A phenylalanine on one helix of the bacterial ribonuclease VapC faces the first helix of a 65-residue minibinder, within a site that mixes hydrophobic and charged side chains. All structures and outcomes described here are computed, and none has been confirmed by experiment.

The VapC target has the sequence: MSEILVDTCVWIDFFAGRPLPRLEEALQEGRVRLSPVVAAELLSGARTGAEQKKLRAFLLELETPEFGIGHWFEVGALRQKLMKRGLQVSTPDAHVAQAALDGGGSLYSFDKIFQKMAAWIPLKIIV

The starting binder has the sequence: RRFGINPEALLRAIVYVKLGTGRRLSSREFAREAVEILETDPIFRELFSEEERERVLRYYERRAQ

Backbone model:
């Protein structure tokens, strides 16, 4: 079963109540992976302490890969590679892309920047 | 950056993850297990109101039949 890294924008739609069957299936199958950067972005967006508590409880159930300094060297190298192709990518977006690649290459995101990256790296974008 | 959370959506998300074992369950089988954990796992009473829990419980009870 292939792992899927899920981007912040997808989580936001899901928590708003939008039906996302592919996400629901991946959750049921234990295929979802959470980036610590995405977790931070989600928690920073919570409107109340009560909402933050609920969100924390959910996110703690997800598998979060560990990222040592080597990952961040790869993120830097990825940013440089993409800049040479004329594509400016933020460090958070490069991290999300690299984390997805490390987990088999599947990323669930609505952000079109990842489609542009996929021209140069073997990233599989679920929309 | 601030976003709204539908409490029933988040409650259902926790159900999905807690039952996420890689097993393939029919819709009815999943609903039966969801009813059981909603009644037995204390996390739901700790985080959600009775009204929020009851709505999701009724949803799964109908599907469990």

That phenylalanine, target F58, meets binder L10, A13, I14 and V17. Ahead of this helix, a binder loop sets F3 against target I12, L42 and G45, while binder L47 and F48 lie against target K54. Each variant makes one or more swaps in the working design, the best binder so far.

## Variant 1: F3Y

In the F3Y variant, predicted recognition of the target is about equal to that of the starting design. Tyrosine keeps this loop position's packing against target I12, L42 and G45, and adds a hydrogen bond to the L42 backbone. The cost of taking a hydroxyl out of water may offset that bond. The binder retains F3.

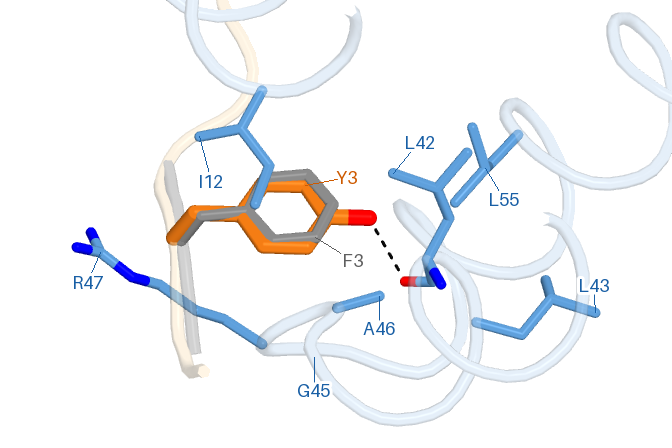
F3Y, with the old side chain gray, the new one orange, and target residues including I12, L42 and G45 blue. Here and below, any dashes link polar atoms that lie close in one sampled model; the text goes by what most predictions agree on, which may be fewer bonds.

## Variant 2: F3L+A13V

F3L+A13V is predicted to render the binder far less potent at binding the target, and is dropped. No reliable pose emerges, so there are no new contacts to inspect. Leucine may fill the aromatic ring's place poorly, or branched valine may crowd target F14 and F58 where the helical alanine fits. The two effects cannot be separated.

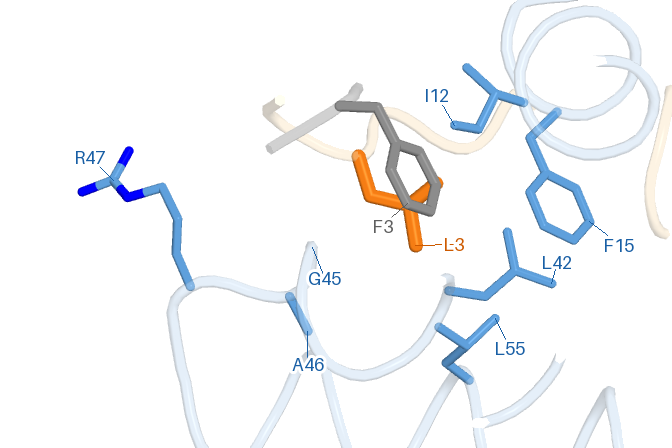
F3L among target I12, F15, L42 and L55.

## Variant 3: A9L+V17G

Under A9L+V17G, the computed affinity hardly moves. On the first helix, leucine rests against target F14 and G17, which alanine only grazes, while glycine gives up valine's packing on target F58 and E61. A gain and a loss may cancel, or both may be minor. Neither swap is kept.

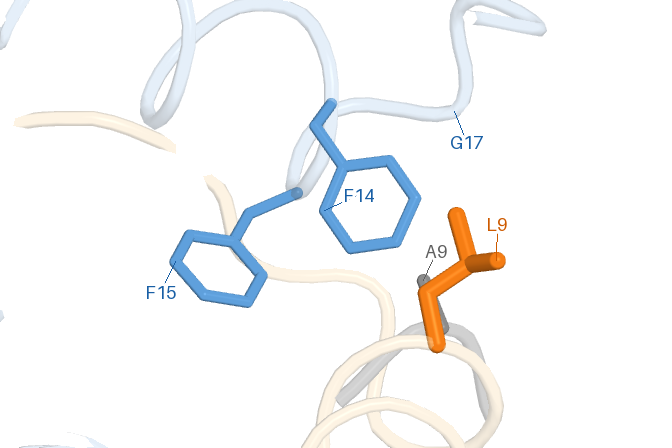
A9L beside target F14, F15 and G17.

## Variant 4: I14M

The I14M variant's modelled grip on the target is not appreciably tighter or looser than before. Methionine reaches from the first helix to target F58 as isoleucine does, suggesting that either hydrophobic shape can cover the ring. The working design keeps I14.

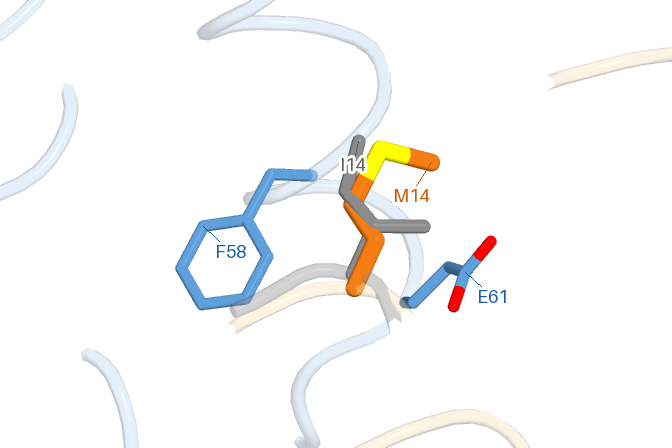
I14M with target F58 and E61.

## Variant 5: N6D+E52T

In the N6D+E52T variant, expected recognition roughly matches that of the working design. Binder loop position 6 still hydrogen-bonds to target F15, a backbone interaction that needs no particular side-chain group. On the fourth helix, threonine loses glutamate's marginal contact with target K54. Binder R24 gains salt bridges to target E25 and E29 without net benefit, and both swaps are set aside.

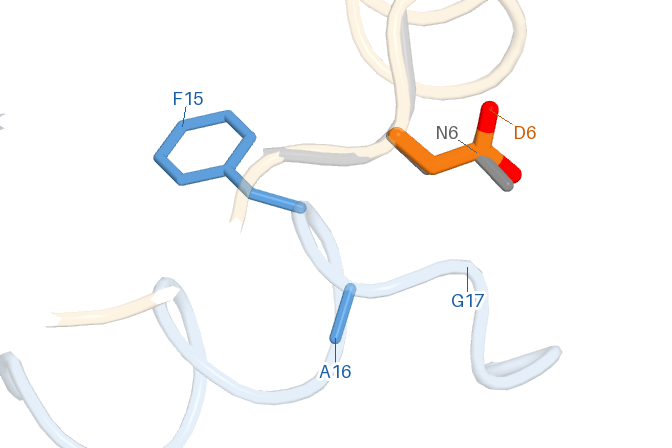
N6D next to target F15, A16 and G17.

## Variant 6: E52H

E52H is predicted to leave the binder about equally potent, and is not adopted. Histidine makes no stable target contact where glutamate brushes K54. Elsewhere, some packing shifts and binder K18 loses its salt bridge to target E61, which suggests that this charge pair is dispensable.

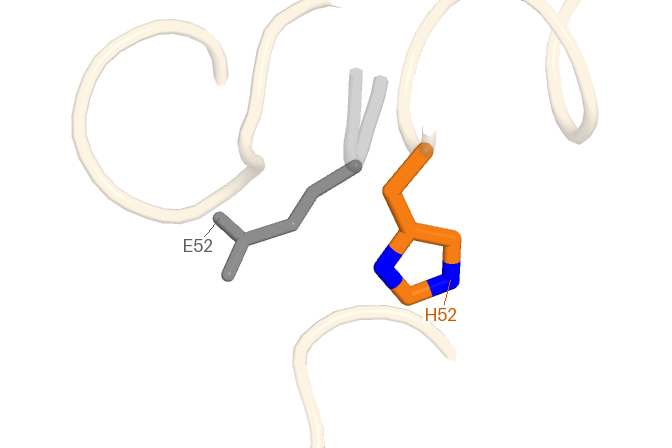
E52H, with the old binder laid onto the new pose and no target residue near enough to draw.

## Variant 7: L10M

Under L10M, the predicted affinity moves upward. Methionine preserves this first-helix position's contacts with target F15, K54 and F58, and also reaches L55. Its flexible, unbranched chain probably settles among these side chains better than leucine does. A salt bridge from binder R24 to target E29 also appears, although it brings no evident gain in variant 5. L10M enters the working design.

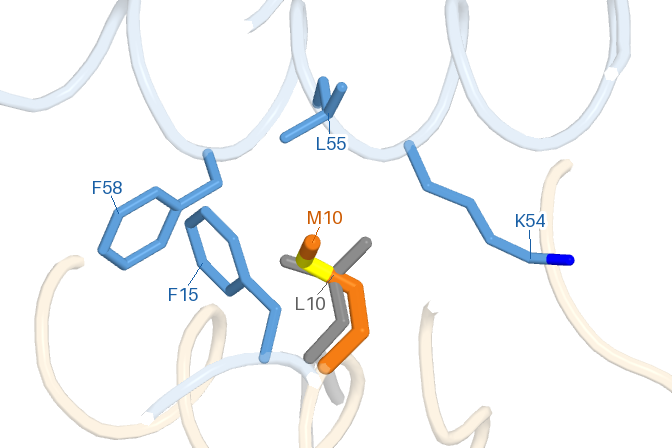
L10M among target F15, K54, L55 and F58.

## Variant 8: Y16M

The Y16M variant's computed grip is tighter than before. Tyrosine, farther along the first helix, lies against target E24, L27 and Q28; methionine holds these contacts and adds F14. A pliable nonpolar chain may reach the hydrophobic part of this patch more easily than a rigid ring. Y16M is carried forward alongside L10M.

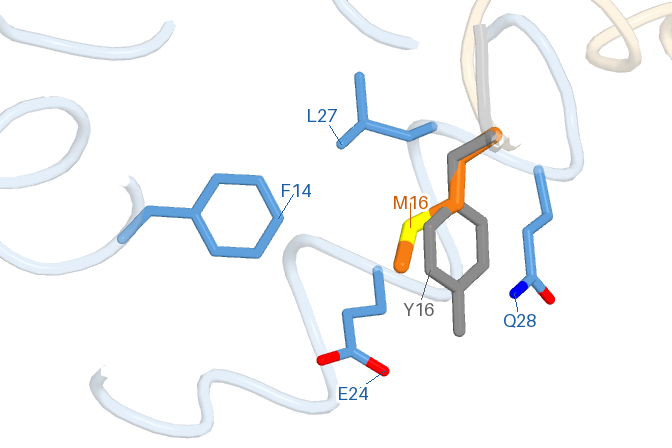
Y16M with target F14, E24, L27 and Q28.

## Variant 9: F3Y+P7S

In the F3Y+P7S variant, modelled recognition is on a par with the working design. Tyrosine again hydrogen-bonds to the backbone of target L42. Serine, early in the first helix, bonds to target K54 where proline has no lasting contact. These polar interactions may merely replace bonds to water, and neither swap is retained.

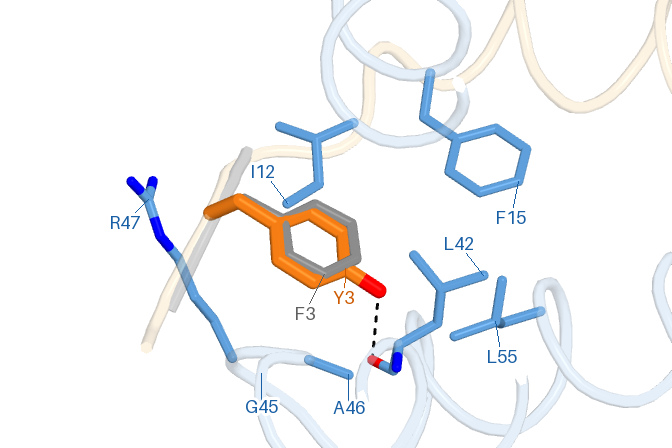
F3Y with target I12, F15, L42, G45 and L55.

## Variant 10: V17A+T21S

V17A+T21S is expected to render the binder more potent at binding the target. Alanine on the first helix still touches target F58 and E61 but no longer reaches L62. In the following loop, serine makes a backbone-to-backbone hydrogen bond with target Q28, which threonine only skims. The smaller side chains may let this segment sit closer, though neither swap is tested alone. Both join the working design.

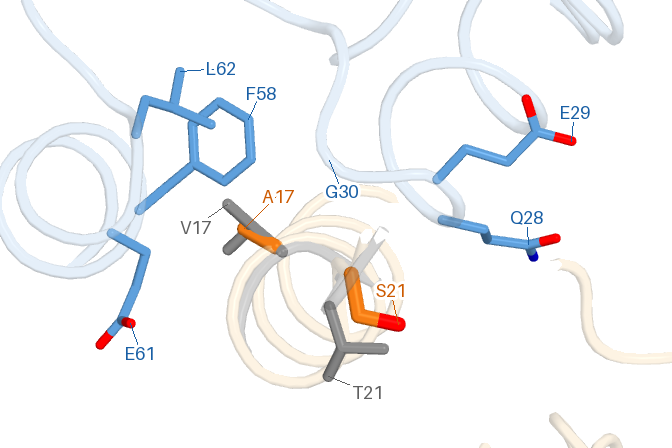
V17A+T21S with target Q28, E29, F58, E61 and L62.

## Variant 11: I14A

Under I14A, the computed affinity moves sharply downward. Alanine scarcely reaches target F58, and binder M10 loses its contact with that ring as well. Since methionine is tolerated here, position 14 appears to need hydrophobic bulk, perhaps both to cover F58 and to keep neighbouring residues seated. I14 stays.

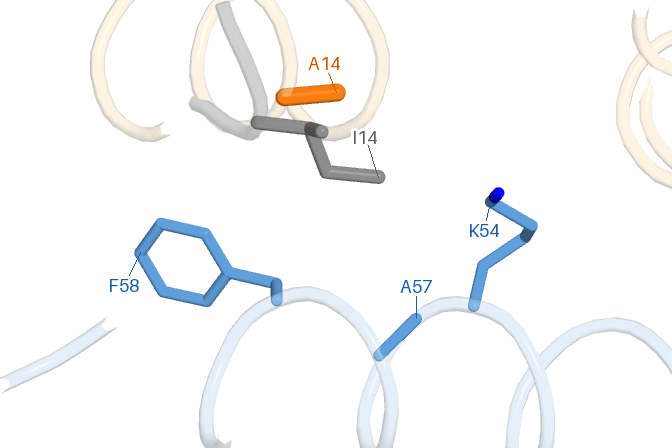
I14A near target K54, A57 and F58.

## Variant 12: N6D+S21G

The N6D+S21G variant's predicted grip is much the same as before. Aspartate preserves the backbone bond to target F15 and the packing on A16, whereas glycine loses serine's bond to target Q28. That bond is therefore unlikely to explain variant 10 by itself. The working design is unchanged.

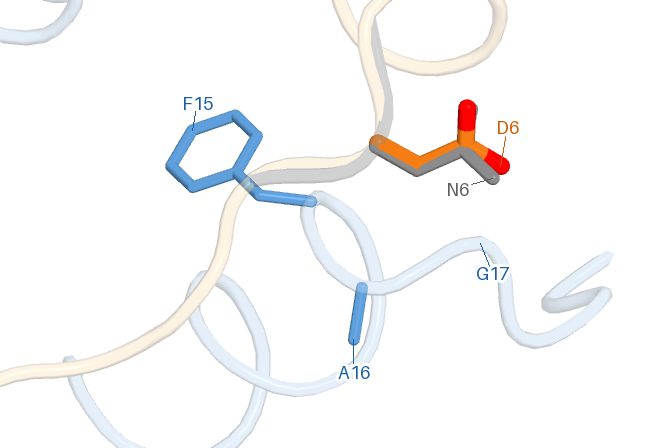
N6D alongside target F15, A16 and G17.

## Variant 13: A9M

In the A9M variant, computed recognition is essentially equal to that of the working design. Like leucine earlier, methionine turns glancing contacts with target F14 and G17 into packing, while binder A13 loses contact with target F14. A larger residue here seems to trade one contact for another, and A9 remains.

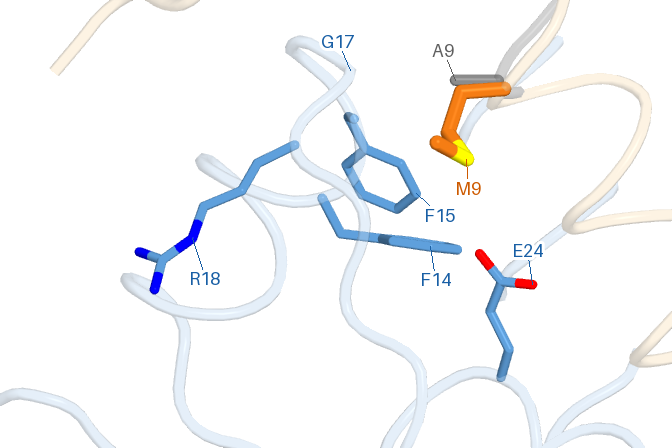
A9M with target F14, F15, G17, R18 and E24.

## Variant 14: R1N

R1N is modelled as leaving the binder about as potent as the working design. Arginine and asparagine alike only graze target G45, so the charge of this terminal side chain probably matters little. The swap is not taken up.

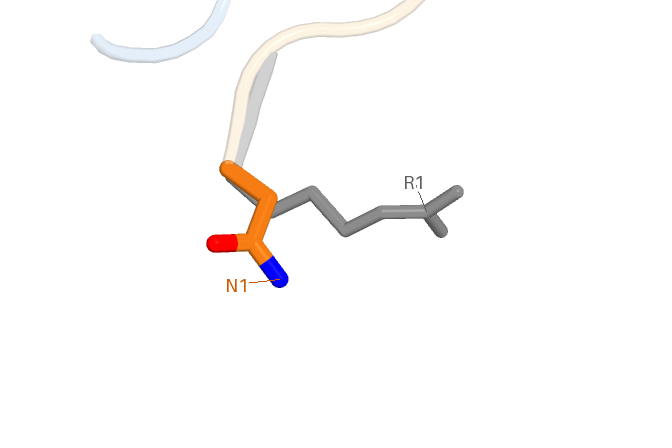
R1N, with no target residue close enough to be shown.

## Variant 15: F48L

Under F48L, the expected affinity falls steeply. The loop phenylalanine lies against target K54, which leucine hardly touches; a broad ring probably covers the lysine's aliphatic stem better. Binder F3 and I5 also lose target L55, and binder M16 loses target L27, suggesting a wider shift. New contacts, including a salt bridge from binder E52 to target K54, do not compensate, and F48 is kept.

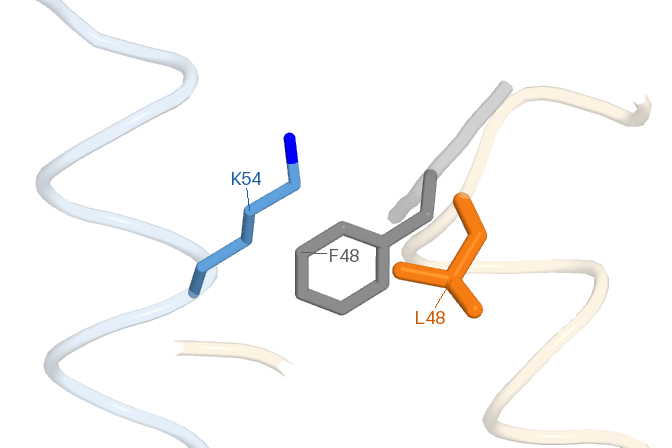
F48L beside target K54.

## Variant 16: M10F

The M10F variant's predicted grip is far looser than before. Phenylalanine touches target F15, K54, L55 and F58 just as methionine does, so the contacts do not explain the loss. A rigid ring may strain a space that accepts leucine and better suits methionine. M10 is retained.

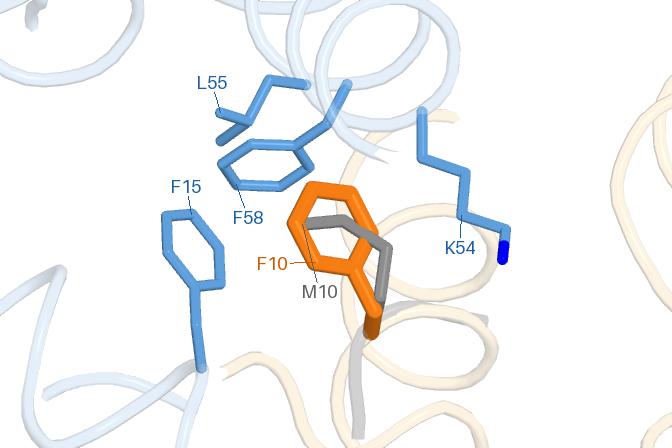
M10F among target F15, K54, L55 and F58.

## The resulting design

The best design overall carries L10M+Y16M+V17A+T21S. It is predicted to bind far better than the starting binder, through a confidently modelled interface.

Its sequence is: RRFGINPEAMLRAIVMAKLGSGRRLSSREFAREAVEILETDPIFRELFSEEERERVLRYYERRAQ

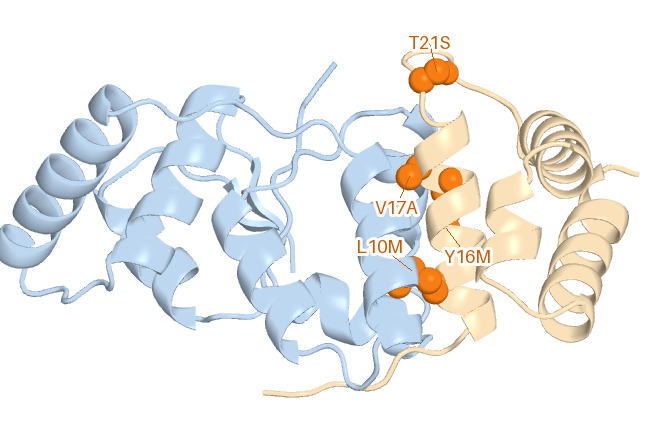
The whole final complex, with the target pale blue, the binder pale orange, and side chains that differ from the start as orange spheres.

The predictions favor a binder whose first helix fits closely against the target's hydrophobic side chains. Flexible methionine suits position 10, among target F15, K54, L55 and F58, and position 16, against target F14 and L27. Position 14 calls for a sizeable nonpolar residue, isoleucine or methionine, over target F58. Small residues are favored together at 17 and 21, with alanine at the former and serine or glycine at the latter.

In the loops, the predictions favor phenylalanine at 48 against target K54, and accept phenylalanine or tyrosine at 3 against target I12 and L42. They are largely indifferent to the swaps tried at binder positions 1, 6, 7, 9 and 52, and extra hydrogen bonds or salt bridges bring no dependable gain. They argue against phenylalanine at 10, alanine at 14, leucine at 48, and the pairing of leucine at 3 with valine at 13.